# Mutating a minibinder against a moss pentapeptide repeat protein

The target is a pentapeptide repeat-containing protein from the moss Ceratodon purpureus, possibly just one domain of it. The binding site consists mostly of loops, where hydrophobic side chains lie among polar and charged ones.

Target sequence: MCNFSNDMTNLKGKTLSSALMSDAKFDGADMTAVIMSKAYAVGASFKGTIFRNAVVDRVAFDKSDMRGVQFISTVLISGSTFEGANLEGASFEEALIGYVDIQKLCRNATLPEESRIDLACKP

Starting binder, 73 residues: SPEAELESIRERIERAKERNRERPPTQEDFNEAQEILEDTLDFVARNDTEEARNFVMQLLELLKEAQKAIKAQ

Here is the predicted structure of the unmutated complex.
């Protein structure tokens, strides 16, 4: 079982699929080209983390701190959950996500207005 | 073998690209590209090569194209 309790700021190109990341800190991390399908990141921190050209599908981000997180340059997030996550300042402009999952994300009260527009959240 | 598996993935990607050139992608095309991507990601987990990661990037572009087309409907 891999435990990411230490700060890690450069994870470019890492394969972290199914990793157990609960309560880990990745604030400001560069997650370019990361593949972390099915990772368990409940309660982790991704403040200002940059996901660039990354595969972040089916990840549990519940209760995580994601303030200022950026999904840029095409990032797959389909199947990921954000229940109780703090999404203040989060950008989803380049996120690839299915309609059903968008509806779930739009229900998160911390989702900023700009991201609601980018995701085409229903009023 | 790893080479045969990767060649199968390549063929599926090229078929999907050709289909997208012929007509706008649909939700079914998005779902298919995602299945190919999942298989490719499984391959990367066992054989993390530059070529396999290039396929991941191509599949992300296919998904982006399909999503754009679906939103335009």

All structures and binding outcomes here are computed predictions, and none is measured experimentally.

The starting binder, which is the first lead, touches the target mainly through helices 2 and 3. Residues belong to the binder unless labelled as the target's.

Candidate 1. For the L41R, A45E, M57Q variant, predicted binding strengthens. On helix 2, R41 trades leucine's contact with target I35 for a salt bridge to target D57, despite nearby target R58, and E45 newly hydrogen-bonds to target S17. On helix 3, Q57 hydrogen-bonds to the backbone of target N53, where methionine only packed. The pose shifts, bringing helix 2 against target V75 and I77. Polar pairing plausibly helps, and all three mutations carry forward as the current lead.

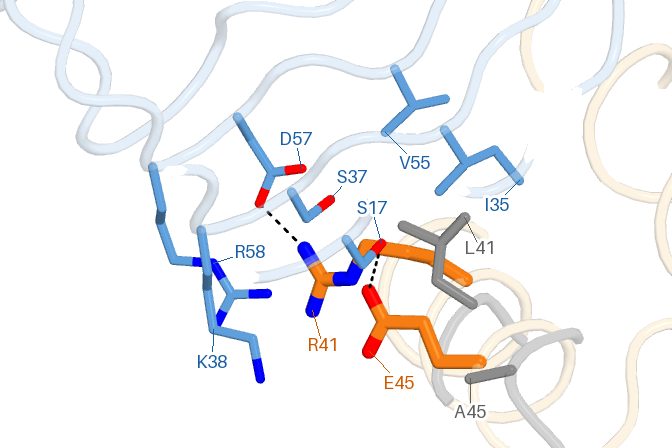
L41R and A45E near target S17, D57 and R58, with old side chains gray, new ones orange and target residues blue. Each close-up shows one of several predicted models, with close polar atoms joined by dashes; the text follows the consensus of the predictions, so the two can differ.

Candidate 2. With E65Q, the binder is expected to grip about as tightly as the current lead. Neither side chain at this helix 3 position makes lasting target contact, which probably explains the indifference. The lead is unchanged.

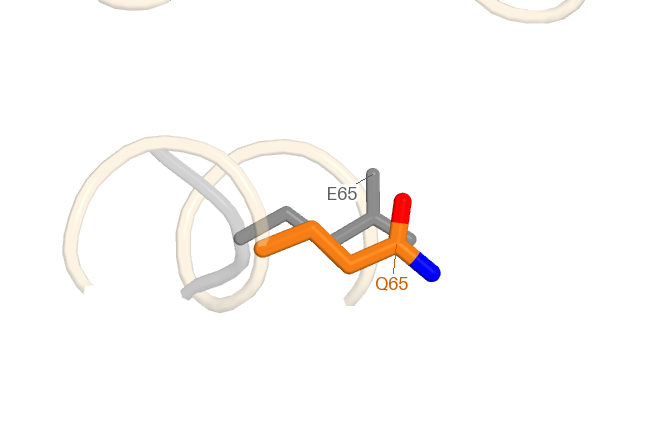
E65Q, with no target residue close enough to draw.

Candidate 3. The Q34I, D42K, R53E variant is a far weaker predicted binder. No reliable pose emerges. In the lead, helix 2's Q34 rests on target I77 and D42 is free, while helix 3's R53 hydrogen-bonds to target T15 and the backbone of target G13 and A33. Glutamate cannot donate such bonds, one possible cause.

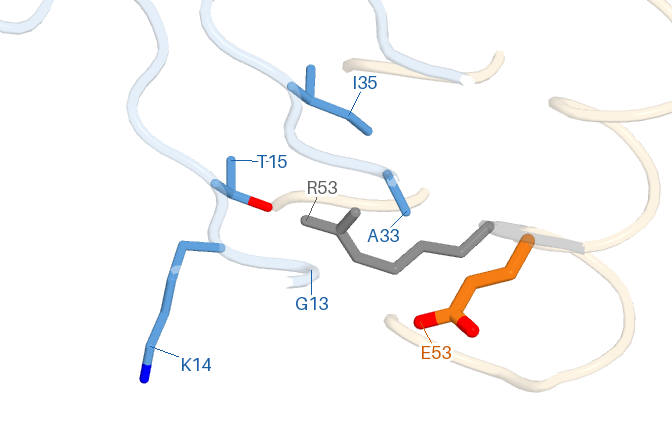
R53E beside target G13, T15 and A33.

Candidate 4. For L37I, R41N, R53Q, modelled binding strength holds roughly level, and the lead stays. In a shifted pose, helix 2 position 37 moves from target V75 to L76. N41 replaces the salt bridge to target D57 with a hydrogen bond, and Q53 only grazes target I35. New helix 2 contacts with target S78 and I97 may compensate, so neither arginine appears indispensable.

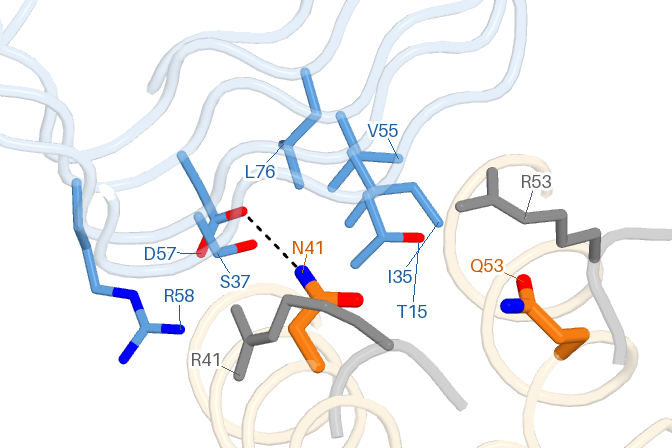
R41N and R53Q near target T15, I35 and D57.

Candidate 5. Once Q34I, Q57M and K64F are made, the predicted grip loosens. I34 still lies against target I77, but M57 loses the backbone bond to target N53. On helix 3, F64 leaves target S73 and only brushes target E94 and L96. Either lost contact could matter.

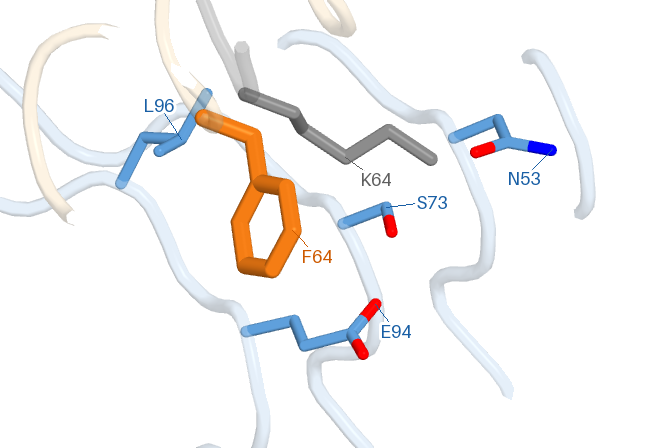
K64F among target S73, E94 and L96.

Candidate 6. The Q34L, R53K variant is a stronger predicted binder and becomes the current lead. L34 offers target I77 a fully hydrophobic partner. K53 keeps only arginine's bond to the target G13 backbone, and E45 gains a salt bridge to target K38. Better-matched packing and the new charge pair may outweigh the lost bonds, but neither mutation is tested alone.

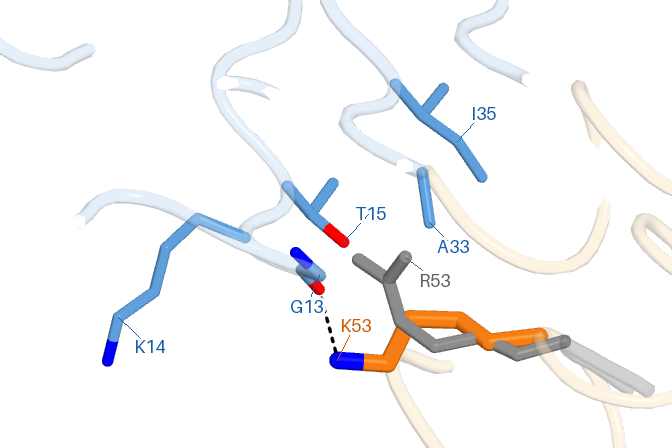
R53K beside target G13, T15 and A33.

Candidate 7. For Q57Y, computed binding falls sharply. Tyrosine gives up the backbone bond to target N53, instead contacting target A33 and bonding to its backbone. Evidently not just any hydrogen bond will serve, and the ring may be too bulky here.

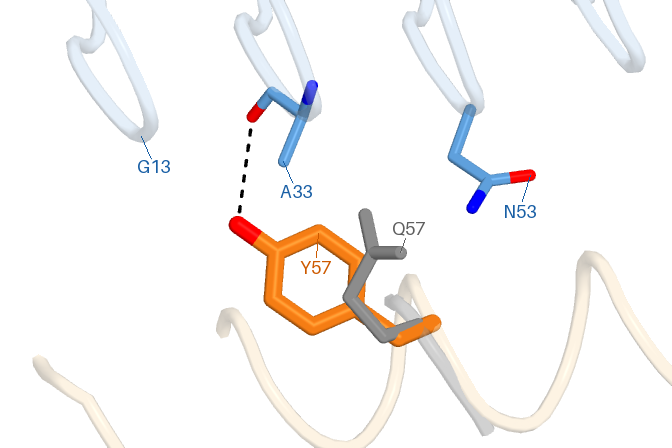
Q57Y near target A33 and N53.

Candidate 8. With E45H and Q57L, the binder is expected to hold far more loosely, and its placement is uncertain. Histidine lacks the negative charge that pairs with target K38, and leucine's side chain cannot hydrogen-bond to target N53. Both losses may contribute.

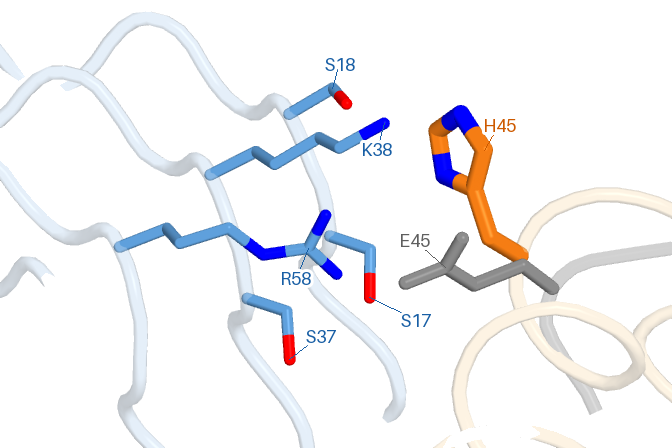
E45H near target S17 and K38.

Candidate 9. The Q57M variant is a far weaker predicted binder. Methionine lies against target A33 and N53 without glutamine's backbone bond. Because the two side chains are similar in size, this single reversion points to the amide as the useful feature.

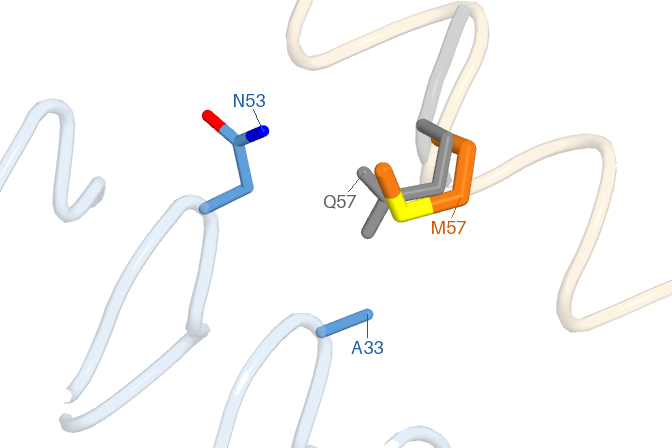
Q57M beside target A33 and N53.

Candidate 10. For D48L and K53R, predicted binding drops steeply. In the loop between helices 2 and 3, L48 merely touches target T15, to which aspartate hydrogen-bonded. R53 regains its bonds to target T15 and A33, but E45 loses target S17 and V44 leaves target I35. Arginine's extra bonds apparently do not offset the disruption.

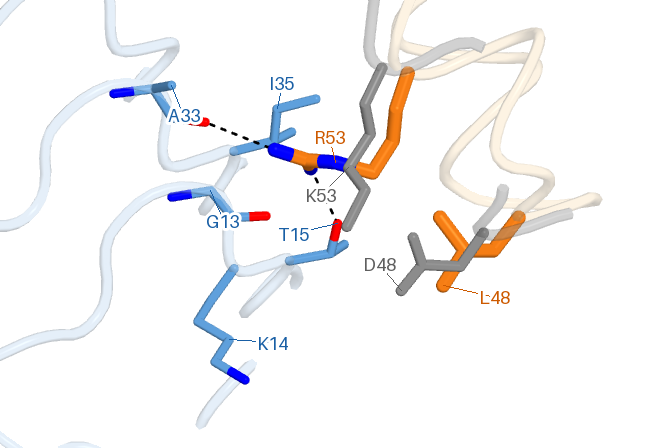
K53R and D48L around target G13, T15 and A33.

Candidate 11. Once F30L and E45D are made, the modelled hold weakens. On helix 2, L30 loses phenylalanine's contact with target L96. D45 keeps the bond to target S17 but not the salt bridge to target K38. Both replacements may simply be too short.

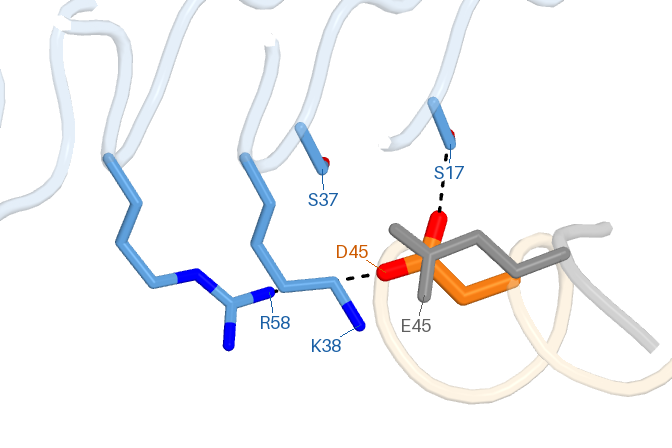
E45D near target S17 and K38.

Candidate 12. The R41Y, K53N variant is predicted to bind far more weakly, with no dependable pose. Tyrosine cannot form a salt bridge with target D57, and asparagine may fall short of the target G13 backbone. Their separate effects are unknown.

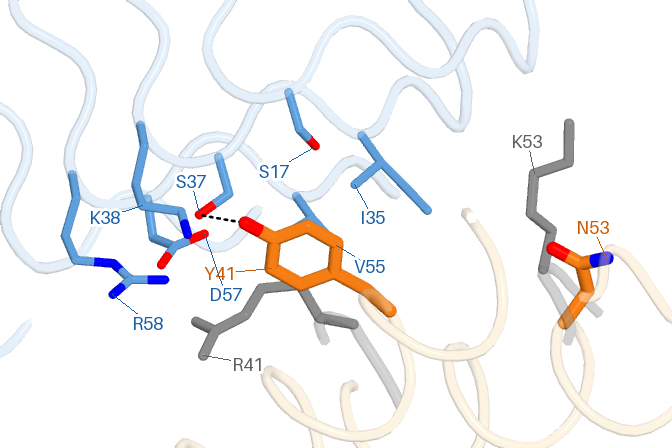
R41Y and K53N, with target V55, D57 and R58.

Candidate 13. For K53I, Q57V, K64R, computed binding shrinks greatly. I53 and V57 cannot make their predecessors' side-chain bonds to the backbone of target G13 and N53, and R64 moves from target S73 to E94. The salt bridge from E45 to target K38 also disappears. Lost polar anchoring is a likely cause.

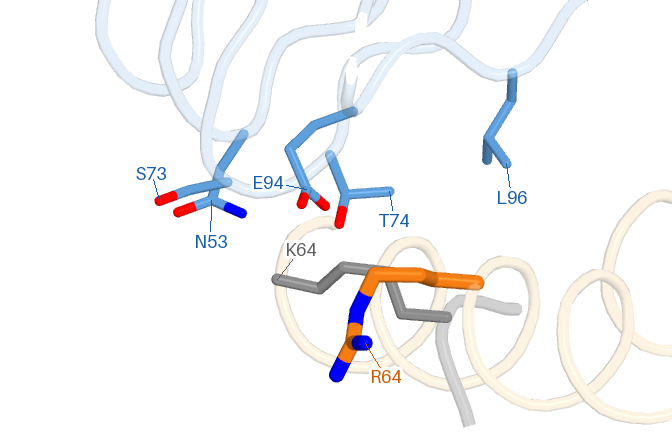
K64R among target S73, E94 and L96.

Candidate 14. With R41E and Q67A, the expected grip slackens. E41 pairs with target R58 and hydrogen-bonds to target S37, but now faces the like charge of target D57, while E45 loses target S17. Helix 3 position 67 touches the target only lightly before and after, so the charge reversal is the likelier cause.

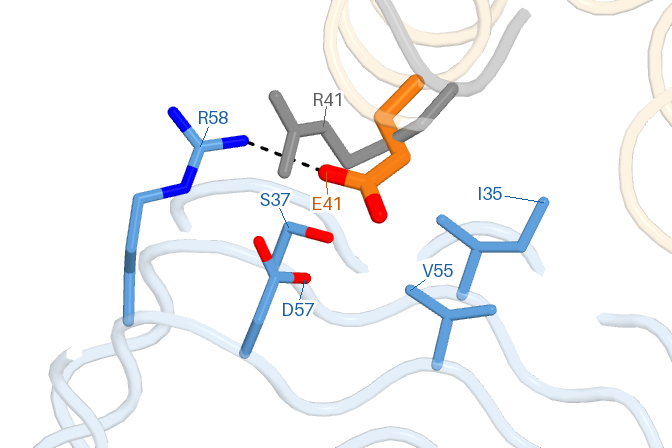
R41E near target S37, D57 and R58.

Candidate 15. The L34P, V44I variant is a much weaker predicted binder. P34 loses target I77, and I44, also on helix 2, barely reaches target I35, where valine sat closely. Proline may distort the helix, consistent with L37 leaving target V75.

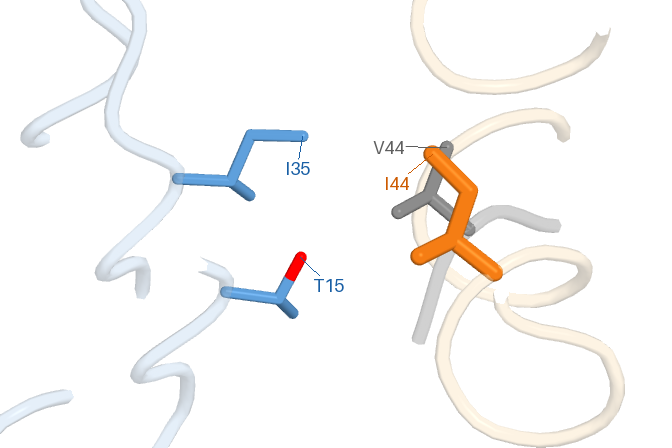
V44I beside target T15 and I35.

Candidate 16. For E45A, K53R, Q58M, modelled binding declines sharply. A45 abandons target S17 and K38, R53 again bonds to target G13, T15 and A33, and V56 leaves target I35. Position 58 on helix 3 stays clear of the target. Losing glutamate probably matters, although arginine may share responsibility.

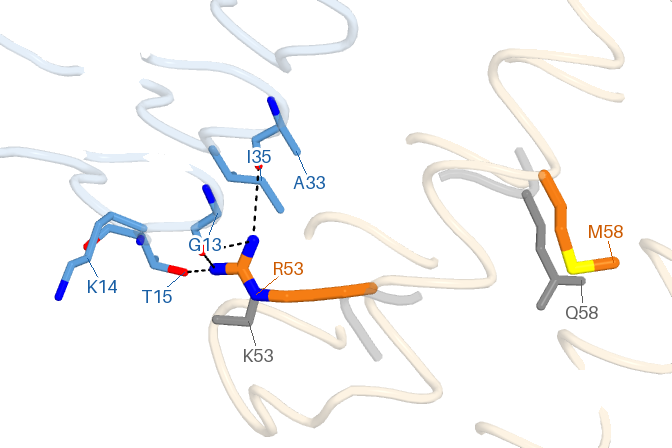
K53R and Q58M, with target G13, T15 and A33.

Candidate 17. Once Q57D and L63K are made, the predicted hold is far looser, and no trustworthy pose results. Aspartate is shorter than glutamine and lacks its amide for bonding to target N53. On helix 3, lysine puts a charge where leucine met hydrophobic target L96. Either could be costly.

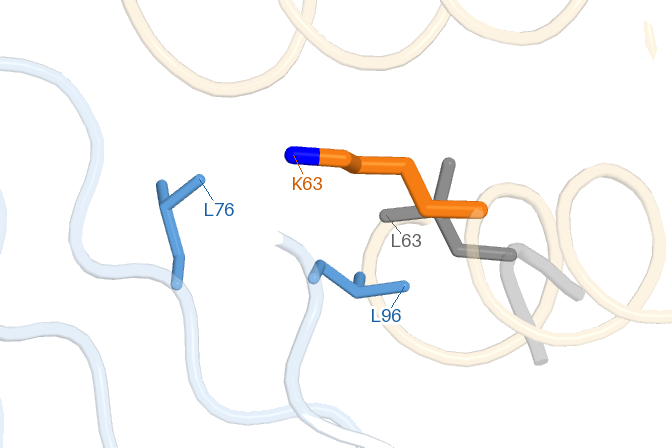
L63K near target L76 and L96.

Candidate 18. The R41N, D48L, L60T variant is a far weaker predicted binder, without a settled pose. The mutations remove the charge facing target D57, the group bonding to target T15, and helix 3's leucine against target N53 and V75. R41N is tolerated in candidate 4, albeit in another background, so the other two are more suspect.

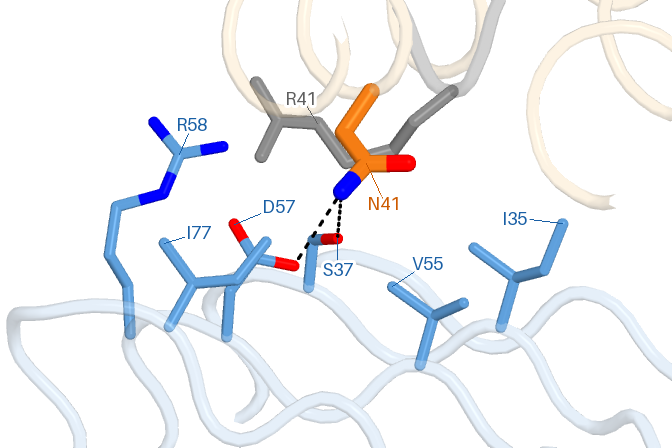
R41N near target V55, D57 and R58.

Candidate 19. For L60I, predicted binding grows, making this the current lead. Isoleucine meets the same target residues as leucine, N53 and V75. Elsewhere, F30 regains target I77, Q57 adds a bond to target N53, and K64 hydrogen-bonds to target S73. The branch nearer the backbone may seat helix 3 better.

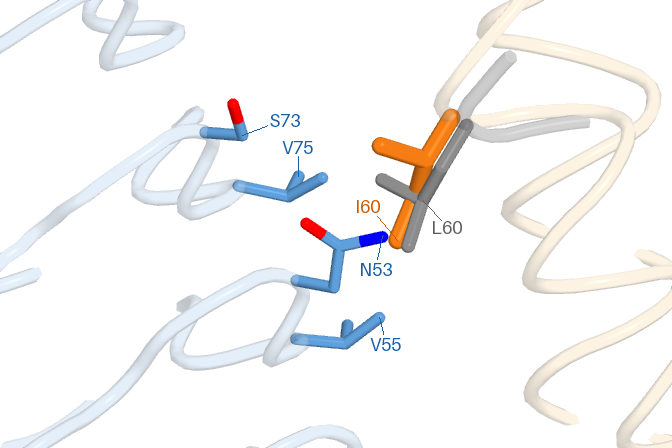
L60I among target N53, V55 and V75.

Candidate 19 is the best design overall, carrying Q34L, L41R, A45E, R53K, M57Q and L60I. It is predicted to bind far more strongly than the start, with a confidently modelled interface.

Final sequence: SPEAELESIRERIERAKERNRERPPTQEDFNEALEILEDTRDFVERNDTEEAKNFVQQLIELLKEAQKAIKAQ

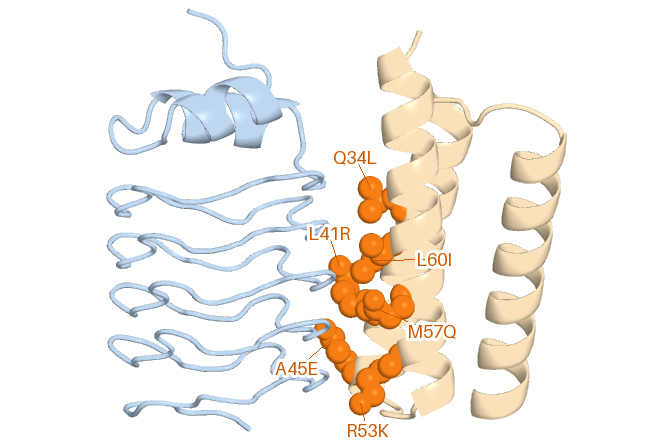
The final complex, with the target pale blue, the binder pale orange and side chains that differ from the start as orange spheres.

The predictions favor hydrophobic packing combined with well-placed polar side chains. F30, L34, L37, I60 and L63 cover target V75, I77 and L96, while V44 and V56 meet target I35. The clearest evidence, from single mutations, supports isoleucine over leucine at 60 and glutamine at 57 for bonding to target N53.

Combined mutations more tentatively favor glutamate at 45 for target S17 and K38, aspartate at 48 for target T15, and lysine at 53 for the target G13 backbone. Position 41 suits arginine, or possibly asparagine, opposite target D57. In the final model, K64 engages target S73 and E94, and Q67 bonds to the target A95 backbone.

The predictions disfavor methionine or tyrosine at 57. Less certainly, they argue against shortening or neutralizing E45, acidic residues at 41 or 53, leucine at 48, proline within helix 2, and charge against target L96.